A site made largely of aliphatic side chains and glycines poses an awkward problem: a binder must cover nonpolar surface without stranding the polar groups in and around it. Our target, a lipocalin-like domain-containing protein from leotiomyceta, presented such a site, with helical surface beside loops and strands bearing aromatic and charged residues. The binder was a nanobody, numbered here sequentially along its chain. All structures and binding effects below are model predictions, not experimental findings.

Target sequence: MAAPPSKTLQSLSGNWKLNKSCSDDFASVLALQGVGLLVRKAATAASIHLKITQSDEQHIKMAQSVTSGKIAGTTEDYTLDWEWRSNKDAFFGDVAGRSRWVSVEEGEKSEVVGAGGGGWIEGDSSGKLVEAQGKKESGQWEAHHLWGFEIVDGERRHTRRVYVKNNEGEELRVRMVYDFVEE

Starting nanobody: DVQLVESGGGLVHPGGSLRLSCAASGRTFGITAMGWFRQAPGKDREFVAAIGWSSGITYYADSVQGRFTISRDNDKNSVYLQMNSLKPEDTAVYYCAAEKLVDEDGVSIYVLYWGRGTQVTVSS

Structure prediction before any mutation:
């Protein structure tokens, strides 16, 4: 449930599960990204799991699945150097992404959190957040993420703040909450 | 319009297996995904499984993961649900669904089409 003290943004390795009761509805985010209605219904009905391997502070490998890891999912490699890398994603098609470390102070001023600001725990993960950006190569949408740790329902949890906008002027901000899964 | 016809329902003992089929006909151009939902008496219709038409990516509800397998045959515009290790709580009417992307007045929207359903009863 809660993230162990040993899990920080510098040490994310392990298995994580989306906590749907604490998370905003990500189906609306998928809609802005052009995902169809049936797939959105499927994604909201299934368990979402992340298997993270962090080899060092600059390299995060993440395998995401919409079921308990037995069906094909997505795998993302993050190098936190703020360089765009193109990819052909089985789910989203031709996309590009980049990521970096930012300070909590920078994150609080980011358009990702808007006027509401973030709720990141002071001093957690050495005062750092991870910023990740993704975009559809066609220009259809762009997504901006800030990863951190917040107190959610009285417990320290891993959160990802997401800001999505599309080429039709629609935009949305959500917070996704992940629980650590004991091996 | 897309017409969906389910088949393969029936009565089976706990632990048994059934294979459901759903064939799409009519204006099938633009189908982007197909899947299965179910509705038990007195309950809301719930998601069971889906498959992306081009991608082949499959999705399952937690309650059926590991027991049910969805597959497709794009040449026949058909989707199948292999249901193994059936339990009494799987008793429901199973509905096929197809998702189609349609243009309406210059706006692309997703529409779901539904079959009439096939009864699955798991009972000793």
């Amino acid at each position: 449930m809660a993230a162990p003290p040993s899990k920080t943004l510098q040490s994310l390795s392990g298995n994580w599960k989306l906590n749907k009761s604490c998370s905003d509805d990500f189906a609306s985010v998928l809609a802005l990204q052009g995902v169809g209605l049936l797939v959105r219904k499927a994604a909201t009905a299934a368990s979402i799991h992340l298997k993270i391997t962090q080899s060092d502070e600059q390299h995060i490998k993440m395998a995401q699945s919409v079921t308990s890891g037995k069906i094909a999912g997505t795998t993302e490699d993050y190098t936190l150097d703020w360089e765009w890398r193109s990819n052909k994603d089985a789910f989203f098609g031709d996309v590009a992404g980049r990521s970096r470390w930012v300070s909590v102070e920078e994150g609080e001023k980011s358009e990702v959190v808007g006027a509401g600001g973030g709720g990141w725990i002071e001093g957690d993960s050495s005062g750092k957040l991870v910023e990740a950006q993704g975009k559809k190569e066609s220009g259809q949408w762009e997504a901006h993420h800030l990863w951190g740790f917040e107190i959610v329902d009285g417990e320290r949890r891993h959160t990802r703040r997401v800001y999505v906008k599309n080429n039709e002027g629609e935009e949305l901000r959500v917070r996704m909450v992940y629980d650590f899964v004991e091996e | 319009d897309v017409q969906l016809v389910e088949s393969g329902g029936g009565l089976v003992h706990p632990g048994g297996s059934l294979r459901l089929s759903c064939a799409a006909s009519g204006r099938t151009f633009g189908i982007t995904a197909m899947g299965w939902f179910r509705q038990a008496p007195g309950k809301d219709r719930e998601f069971v499984a889906a498959i992306g038409w081009s991608s082949g990516i499959t999705y399952y509800a937690d309650s059926v993961q590991g027991r049910f397998t969805i597959s497709r045959d794009n040449d026949k515009n058909s989707v199948y649900l292999q249901m193994n290790s059936l339990k009494p709580e799987d008793t429901a009417v199973y509905y096929c669904a197809a998702e189609k992307l349609v243009d309406e007045d210059g706006v692309s929207i997703y529409v779901l089409y539904w079959g009439r359903g096939t009864q699955v009863t798991v009972s000793s």

Each step mutated the parent, meaning the best design so far, and was judged against it.

## Step 1: L112M

Binder L112, in CDR3, lay against target L37, L38 and K41. Applied to this binder, L112M was predicted to be neutral, and the parent stayed. Methionine kept the leucines but lost K41, suggesting that either nonpolar side chain could cover what mattered.

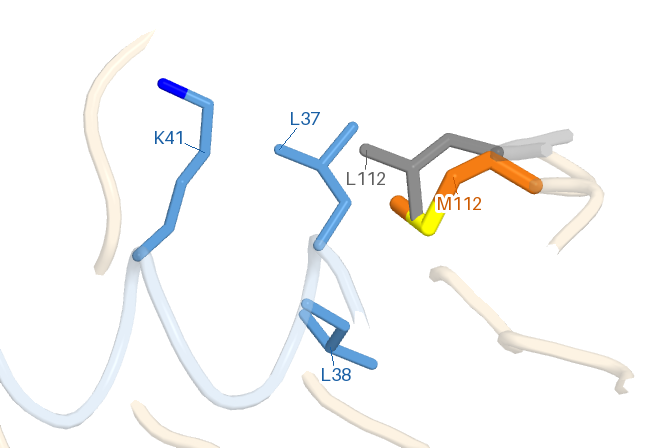
L112M beside target L37, L38 and K41, with the old side chain gray, the new one orange and target residues blue. Each close-up shows one of several predicted models, with close polar atoms joined by dashes; some don't hold up in repeat predictions, and the text doesn't count them.

## Step 2: T58F/Y59R

In CDR2, T58 grazed target I71, while Y59 covered target V39, A42 and F91. With T58F/Y59R introduced, predicted binding weakened and the pair was dropped. The variant could not be placed reliably. Arginine plausibly suited that nonpolar patch poorly, though the bulk of binder F58 could also have been responsible.

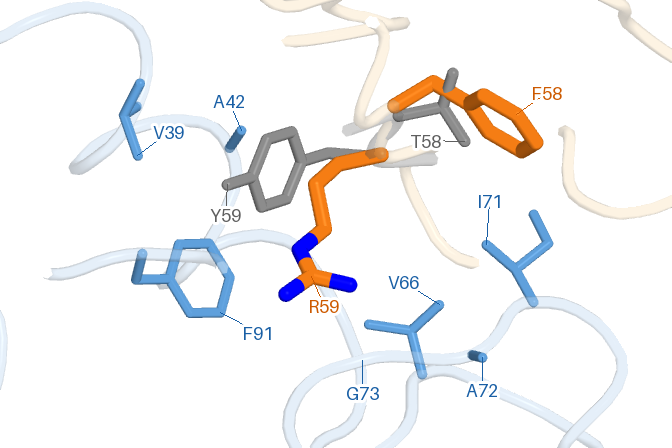
T58F/Y59R near target V39, A42, V66, I71 and F91.

## Step 3: Y59F

This mutation removed only the hydroxyl from the ring that covered target V39, A42 and F91. The computed effect of Y59F on binding was favorable, and it entered the parent. Phenylalanine kept those contacts and added target V66. The hydroxyl had no evident hydrogen-bond partner on the target, so removing it probably spared the cost of burying a polar group.

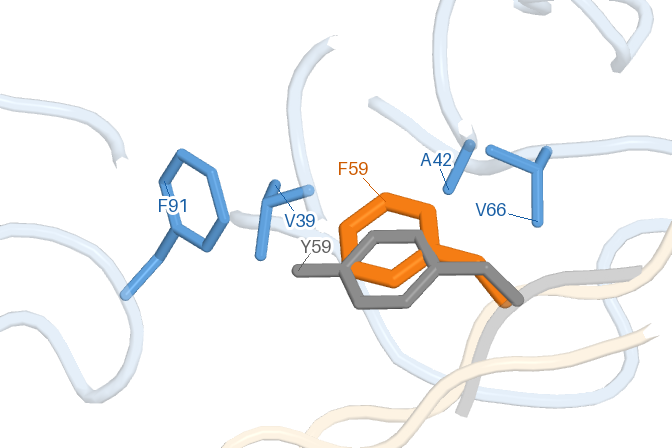
Y59F with target V39, A42, V66 and F91.

## Step 4: Y110I

Y110, in CDR3, hydrogen-bonded to the backbone of target G34 and rested along V35, G36 and L37. The modelled interaction with the Y110I variant suffered, so tyrosine stayed. No dependable pose emerged. Isoleucine lacks both the ring and the hydroxyl, and this parent may have relied on either.

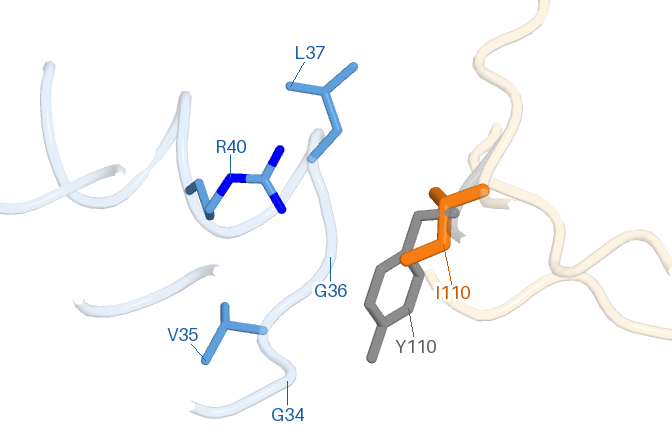
Y110I near target G34, V35, G36 and L37.

## Step 5: S55I/E99H

S55, in CDR2, only brushed target A90. E99, in CDR3, sat against target G36, L37 and L38 and hydrogen-bonded to the backbone of both leucines. S55I/E99H was predicted to be strongly detrimental and was discarded, with no credible pose. A carboxylate suits the free amide NH groups at the start of a helix, and histidine probably could not replace it, though S55I was not tested separately.

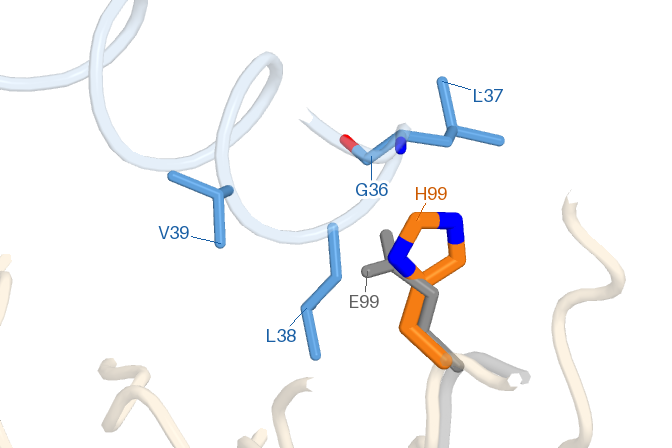
E99H near target G36, L37, L38 and V39.

## Step 6: A50L

A50, in CDR2, touched target L38. With A50L introduced, predicted binding stayed about the same, and alanine was retained. Leucine also reached target V39 and A42, and binder A97 met L38, but binder A33 lost L38 and L112 lost target K41. The extra bulk seemed to trade one contact for another.

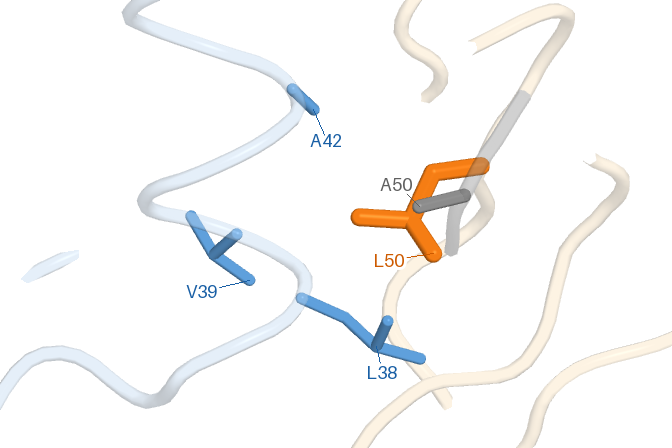
A50L with target L38, V39 and A42.

## Step 7: A33I

A33, in CDR1, also touched target L38. The computed effect of A33I was favorable, and it was carried forward. Isoleucine reached both L38 and V39, and the pose shifted: binder F47 gained target L38 and K41, A50 lost L38, and I57 moved from target A90 and F91 to I71. The larger aliphatic group probably fitted the helix better, though the gain may have owed something to the whole rearrangement.

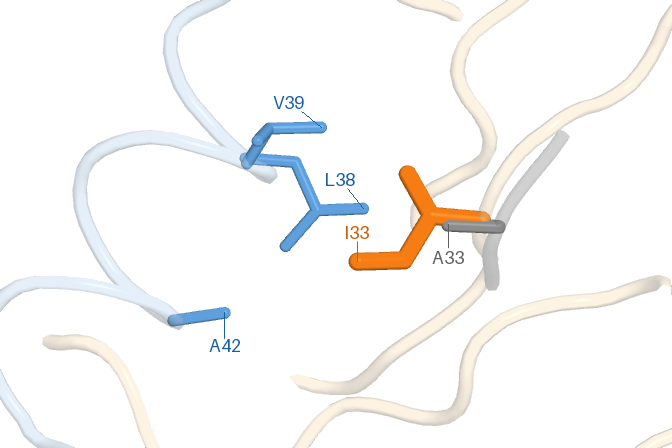
A33I with target L38, V39 and A42, the old binder laid onto the new pose.

## Step 8: I33P

Binder I33 now lay against target L38 and V39. The modelled interaction with the I33P variant suffered, so isoleucine stayed. Proline touched the same residues, but the pose moved. Binder I57 and F59 gained target F91 while losing I71 and A46, respectively, and F47 left L38. Proline's backbone constraint may have changed how the nanobody sat.

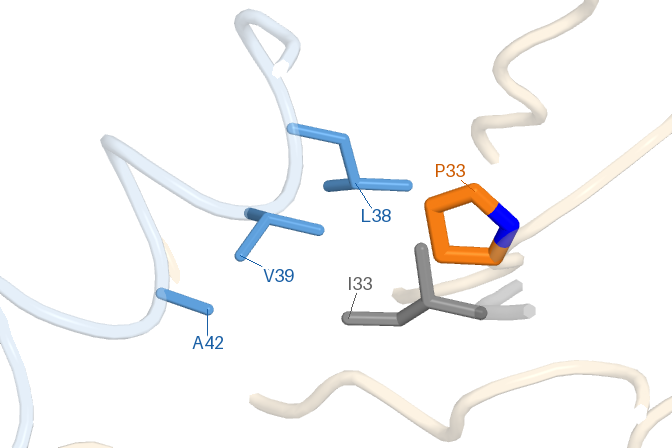
I33P with target L38, V39 and A42.

## Step 9: Y110I

In the current parent, Y110 lay over target V35 and G36 and hydrogen-bonded to the backbone of F91. Applied to this binder, Y110I was predicted to be neutral and was not adopted. Isoleucine only skimmed target G34 and G36, and binder S108 lost its backbone hydrogen bond to target Q140. These losses did not explain the tolerance, but the contrast with step 4 suggested that a mutation's cost depended on its parent.

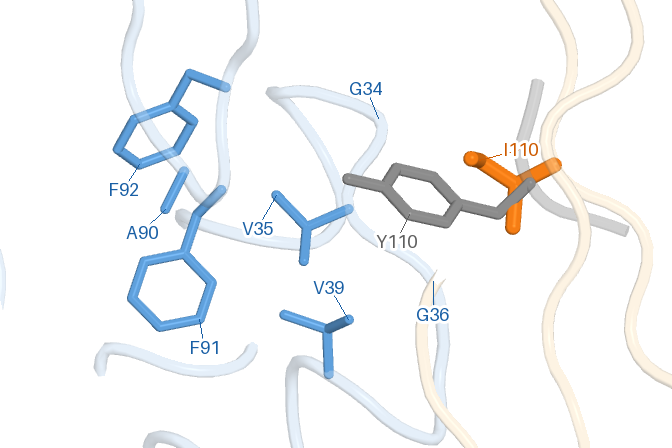
Y110I near target G34, V35, G36 and F91.

## Step 10: V107E/S108I

In CDR3, V107 made glancing contact with target Q140, while S108 hydrogen-bonded to target K136 and, through its backbone, to Q140. With V107E/S108I introduced, predicted binding improved, and both mutations joined the parent.

E107 formed a salt bridge with K136 and a hydrogen bond to target S138, while I108 settled onto target F91, F92 and G93. Binder D103 gained a salt bridge with target K88, and G106 traded its hydrogen bond to target S138 for a backbone pairing with D94. Binder F37 gained target L37, although I33 lost V39 and F47 lost A42. The loop apparently now matched charge to charge and aliphatic to aromatic surface, but neither mutation could be credited alone.

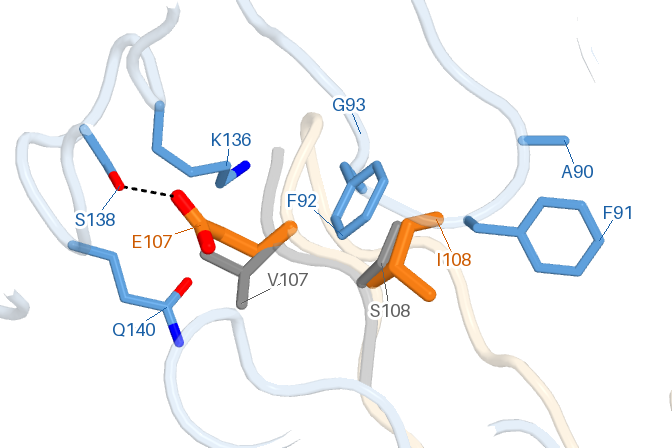
V107E/S108I with target F91, F92, G93, K136 and S138, the old binder laid onto the new pose.

## Step 11: G35F/E99M

Binder G35, in CDR1, scarcely reached target L38, while E99 hydrogen-bonded to the backbone of target L37, L38 and V39. The computed effect of G35F/E99M was severely detrimental, and the parent stood. The variant found no convincing placement. Methionine could not reproduce the carboxylate's bonds, and a ring replacing glycine may have added crowding.

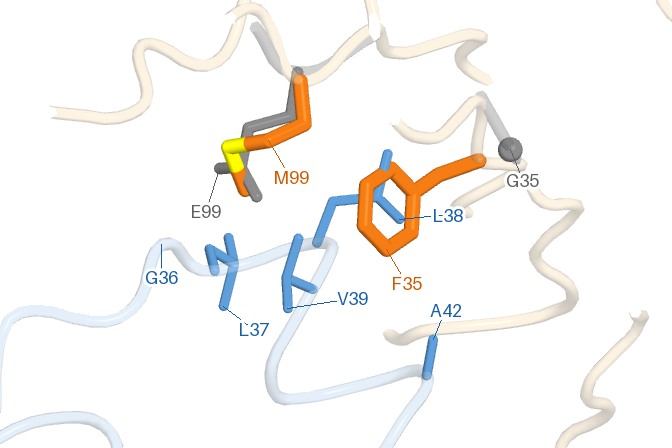
G35F/E99M near target G36, L37, L38 and V39, the variant laid onto the parent's pose.

## Step 12: I33F/I108S

Binder I33 contacted target L38, and I108 covered target F91, F92 and G93. The modelled interaction with the I33F/I108S variant suffered badly, and it was set aside. F33 reached L38 and V39, but S108 held no lasting contact. The pose shifted, pulling binder F37 off target L37, F47 off L38 and I57 off I71. Lost packing at 108, excess bulk at 33, or both could have been the cause.

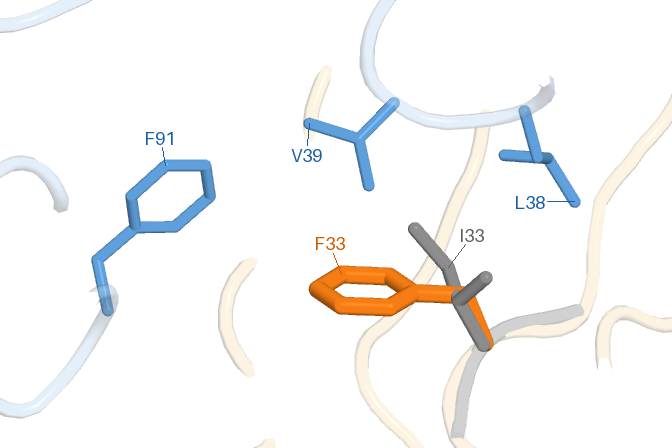
I33F with target L38, V39 and F91, the old binder laid onto the new pose.

## Step 13: F29S/S54R

Neither F29 in CDR1 nor S54 in CDR2 consistently touched the target. F29S/S54R was predicted to be neutral and was not kept. The replacements also stayed clear of the interface, which probably explained the indifference, although binder L101 lost target F91.

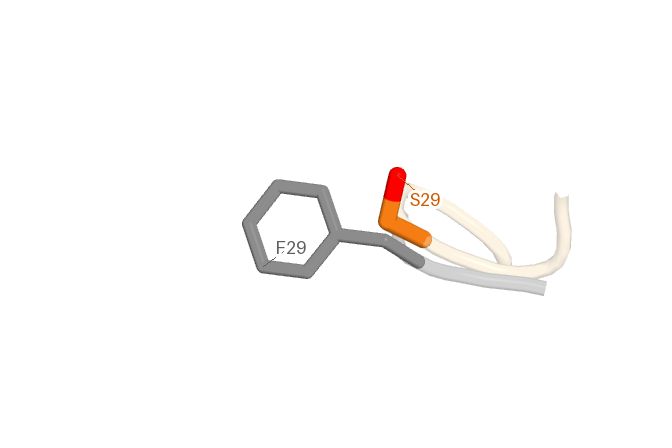
F29S, with no target residue close enough to be drawn.

## Step 14: A50T

Binder A50 now only grazed target L38 and A42. With A50T introduced, predicted binding was essentially unchanged, and the parent was retained. Threonine grazed the same pair. Binder I33, F59 and A97 gained target V39, A45 and L38, respectively, while F47 lost L38. As with leucine, contacts seemed to be redistributed without net benefit.

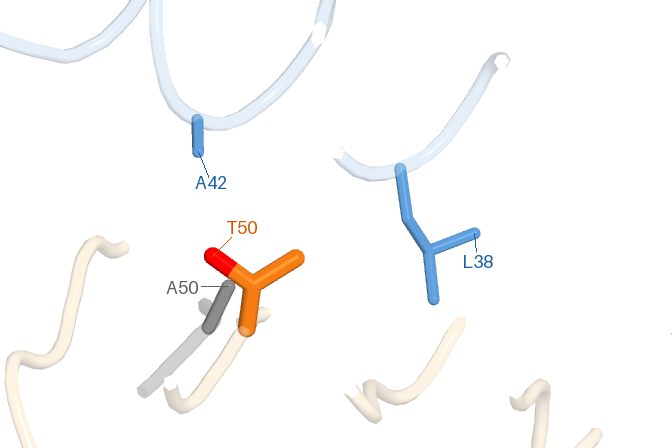
A50T beside target L38 and A42.

## Step 15: I33D/L112I

Binder I33 rested on target L38, and L112 on target L37. The computed effect of I33D/L112I was strongly detrimental, and the pair was dropped. No trustworthy pose remained. Burying aspartate against leucine was the likelier problem, though a change of branching at 112 could have contributed.

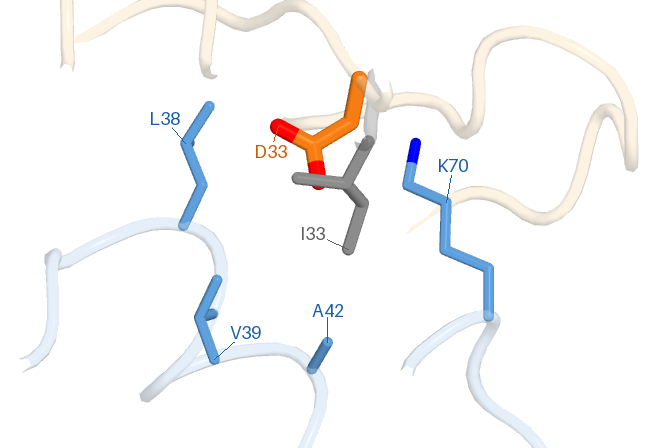
I33D near target L38, V39, A42 and K70.

## Step 16: Y110R

Binder Y110 spread over target G34, V35, G36 and V39 and hydrogen-bonded to the F91 backbone. The modelled interaction with the Y110R variant suffered greatly, so tyrosine stayed. Arginine engaged only G34, by packing and a backbone hydrogen bond. The pose shifted, and binder F37, I57 and F59 lost target L37, I71 and A46 despite gains elsewhere. A flexible cation probably made a poor cover for this uncharged surface.

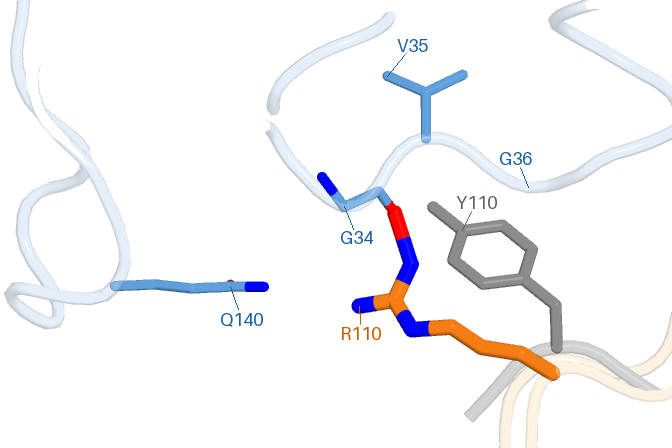
Y110R with target G34, V35, G36 and Q140, the old binder laid onto the new pose.

## Step 17: E99V

Binder E99 still lay against target G36 and L38, bonded to the backbone of L37, L38 and V39. Applied to this binder, E99V was predicted to be strongly detrimental, and glutamate was kept. The variant had no reliable pose. This single mutation isolated position 99 and supported the inference from the histidine and methionine variants that the helix needed a carboxylate able to reach its backbone.

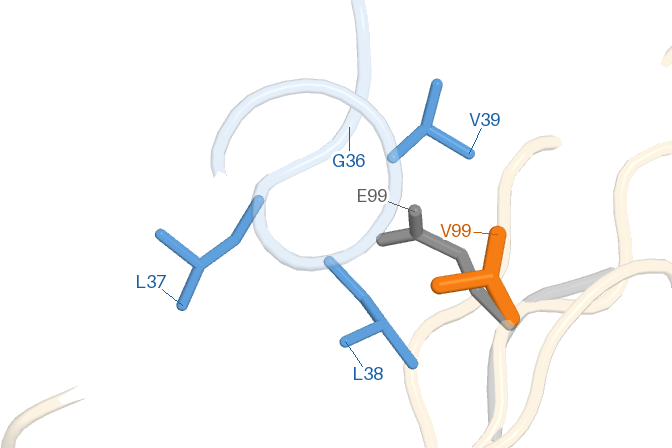
E99V near target G36, L37, L38 and V39, the variant laid onto the parent's pose.

## The resulting design

The best design carried A33I/Y59F/V107E/S108I. It was predicted to bind far better than the starting nanobody, although its modelled interface was only moderately confident.

Final nanobody: DVQLVESGGGLVHPGGSLRLSCAASGRTFGITIMGWFRQAPGKDREFVAAIGWSSGITFYADSVQGRFTISRDNDKNSVYLQMNSLKPEDTAVYYCAAEKLVDEDGEIIYVLYWGRGTQVTVSS

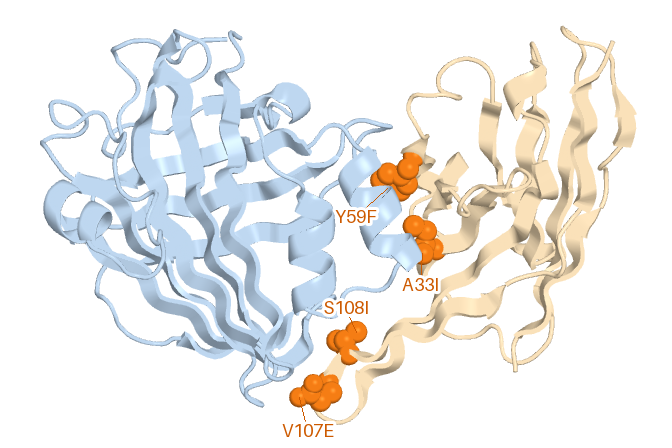
The final complex, with the target pale blue, the binder pale orange and side chains that differ from the start as orange spheres.

## What this target wants

The predictions favored a glutamate at binder 99, capping the backbone of target L37 to V39, surrounded by nonpolar packing. Binder I33, F37, F47, L112 and W114 covered the target's L37 and L38, and phenylalanine outdid tyrosine at 59, finally resting on target A42 and A46. In CDR3, the favored combination set acidic D103 and E107 against target K88 and K136, with aliphatic I108 on target F91 to G93. Tyrosine remained the safest choice at 110, over target G34 to G36.

The predictions argued against replacing E99, proline at 33 and arginine at 110. Less certainly, because they came in pairs, they also disfavored aspartate or phenylalanine at 33, arginine at 59 and serine at 108. Changes at binder 29, 50 and 54 offered no predicted gain.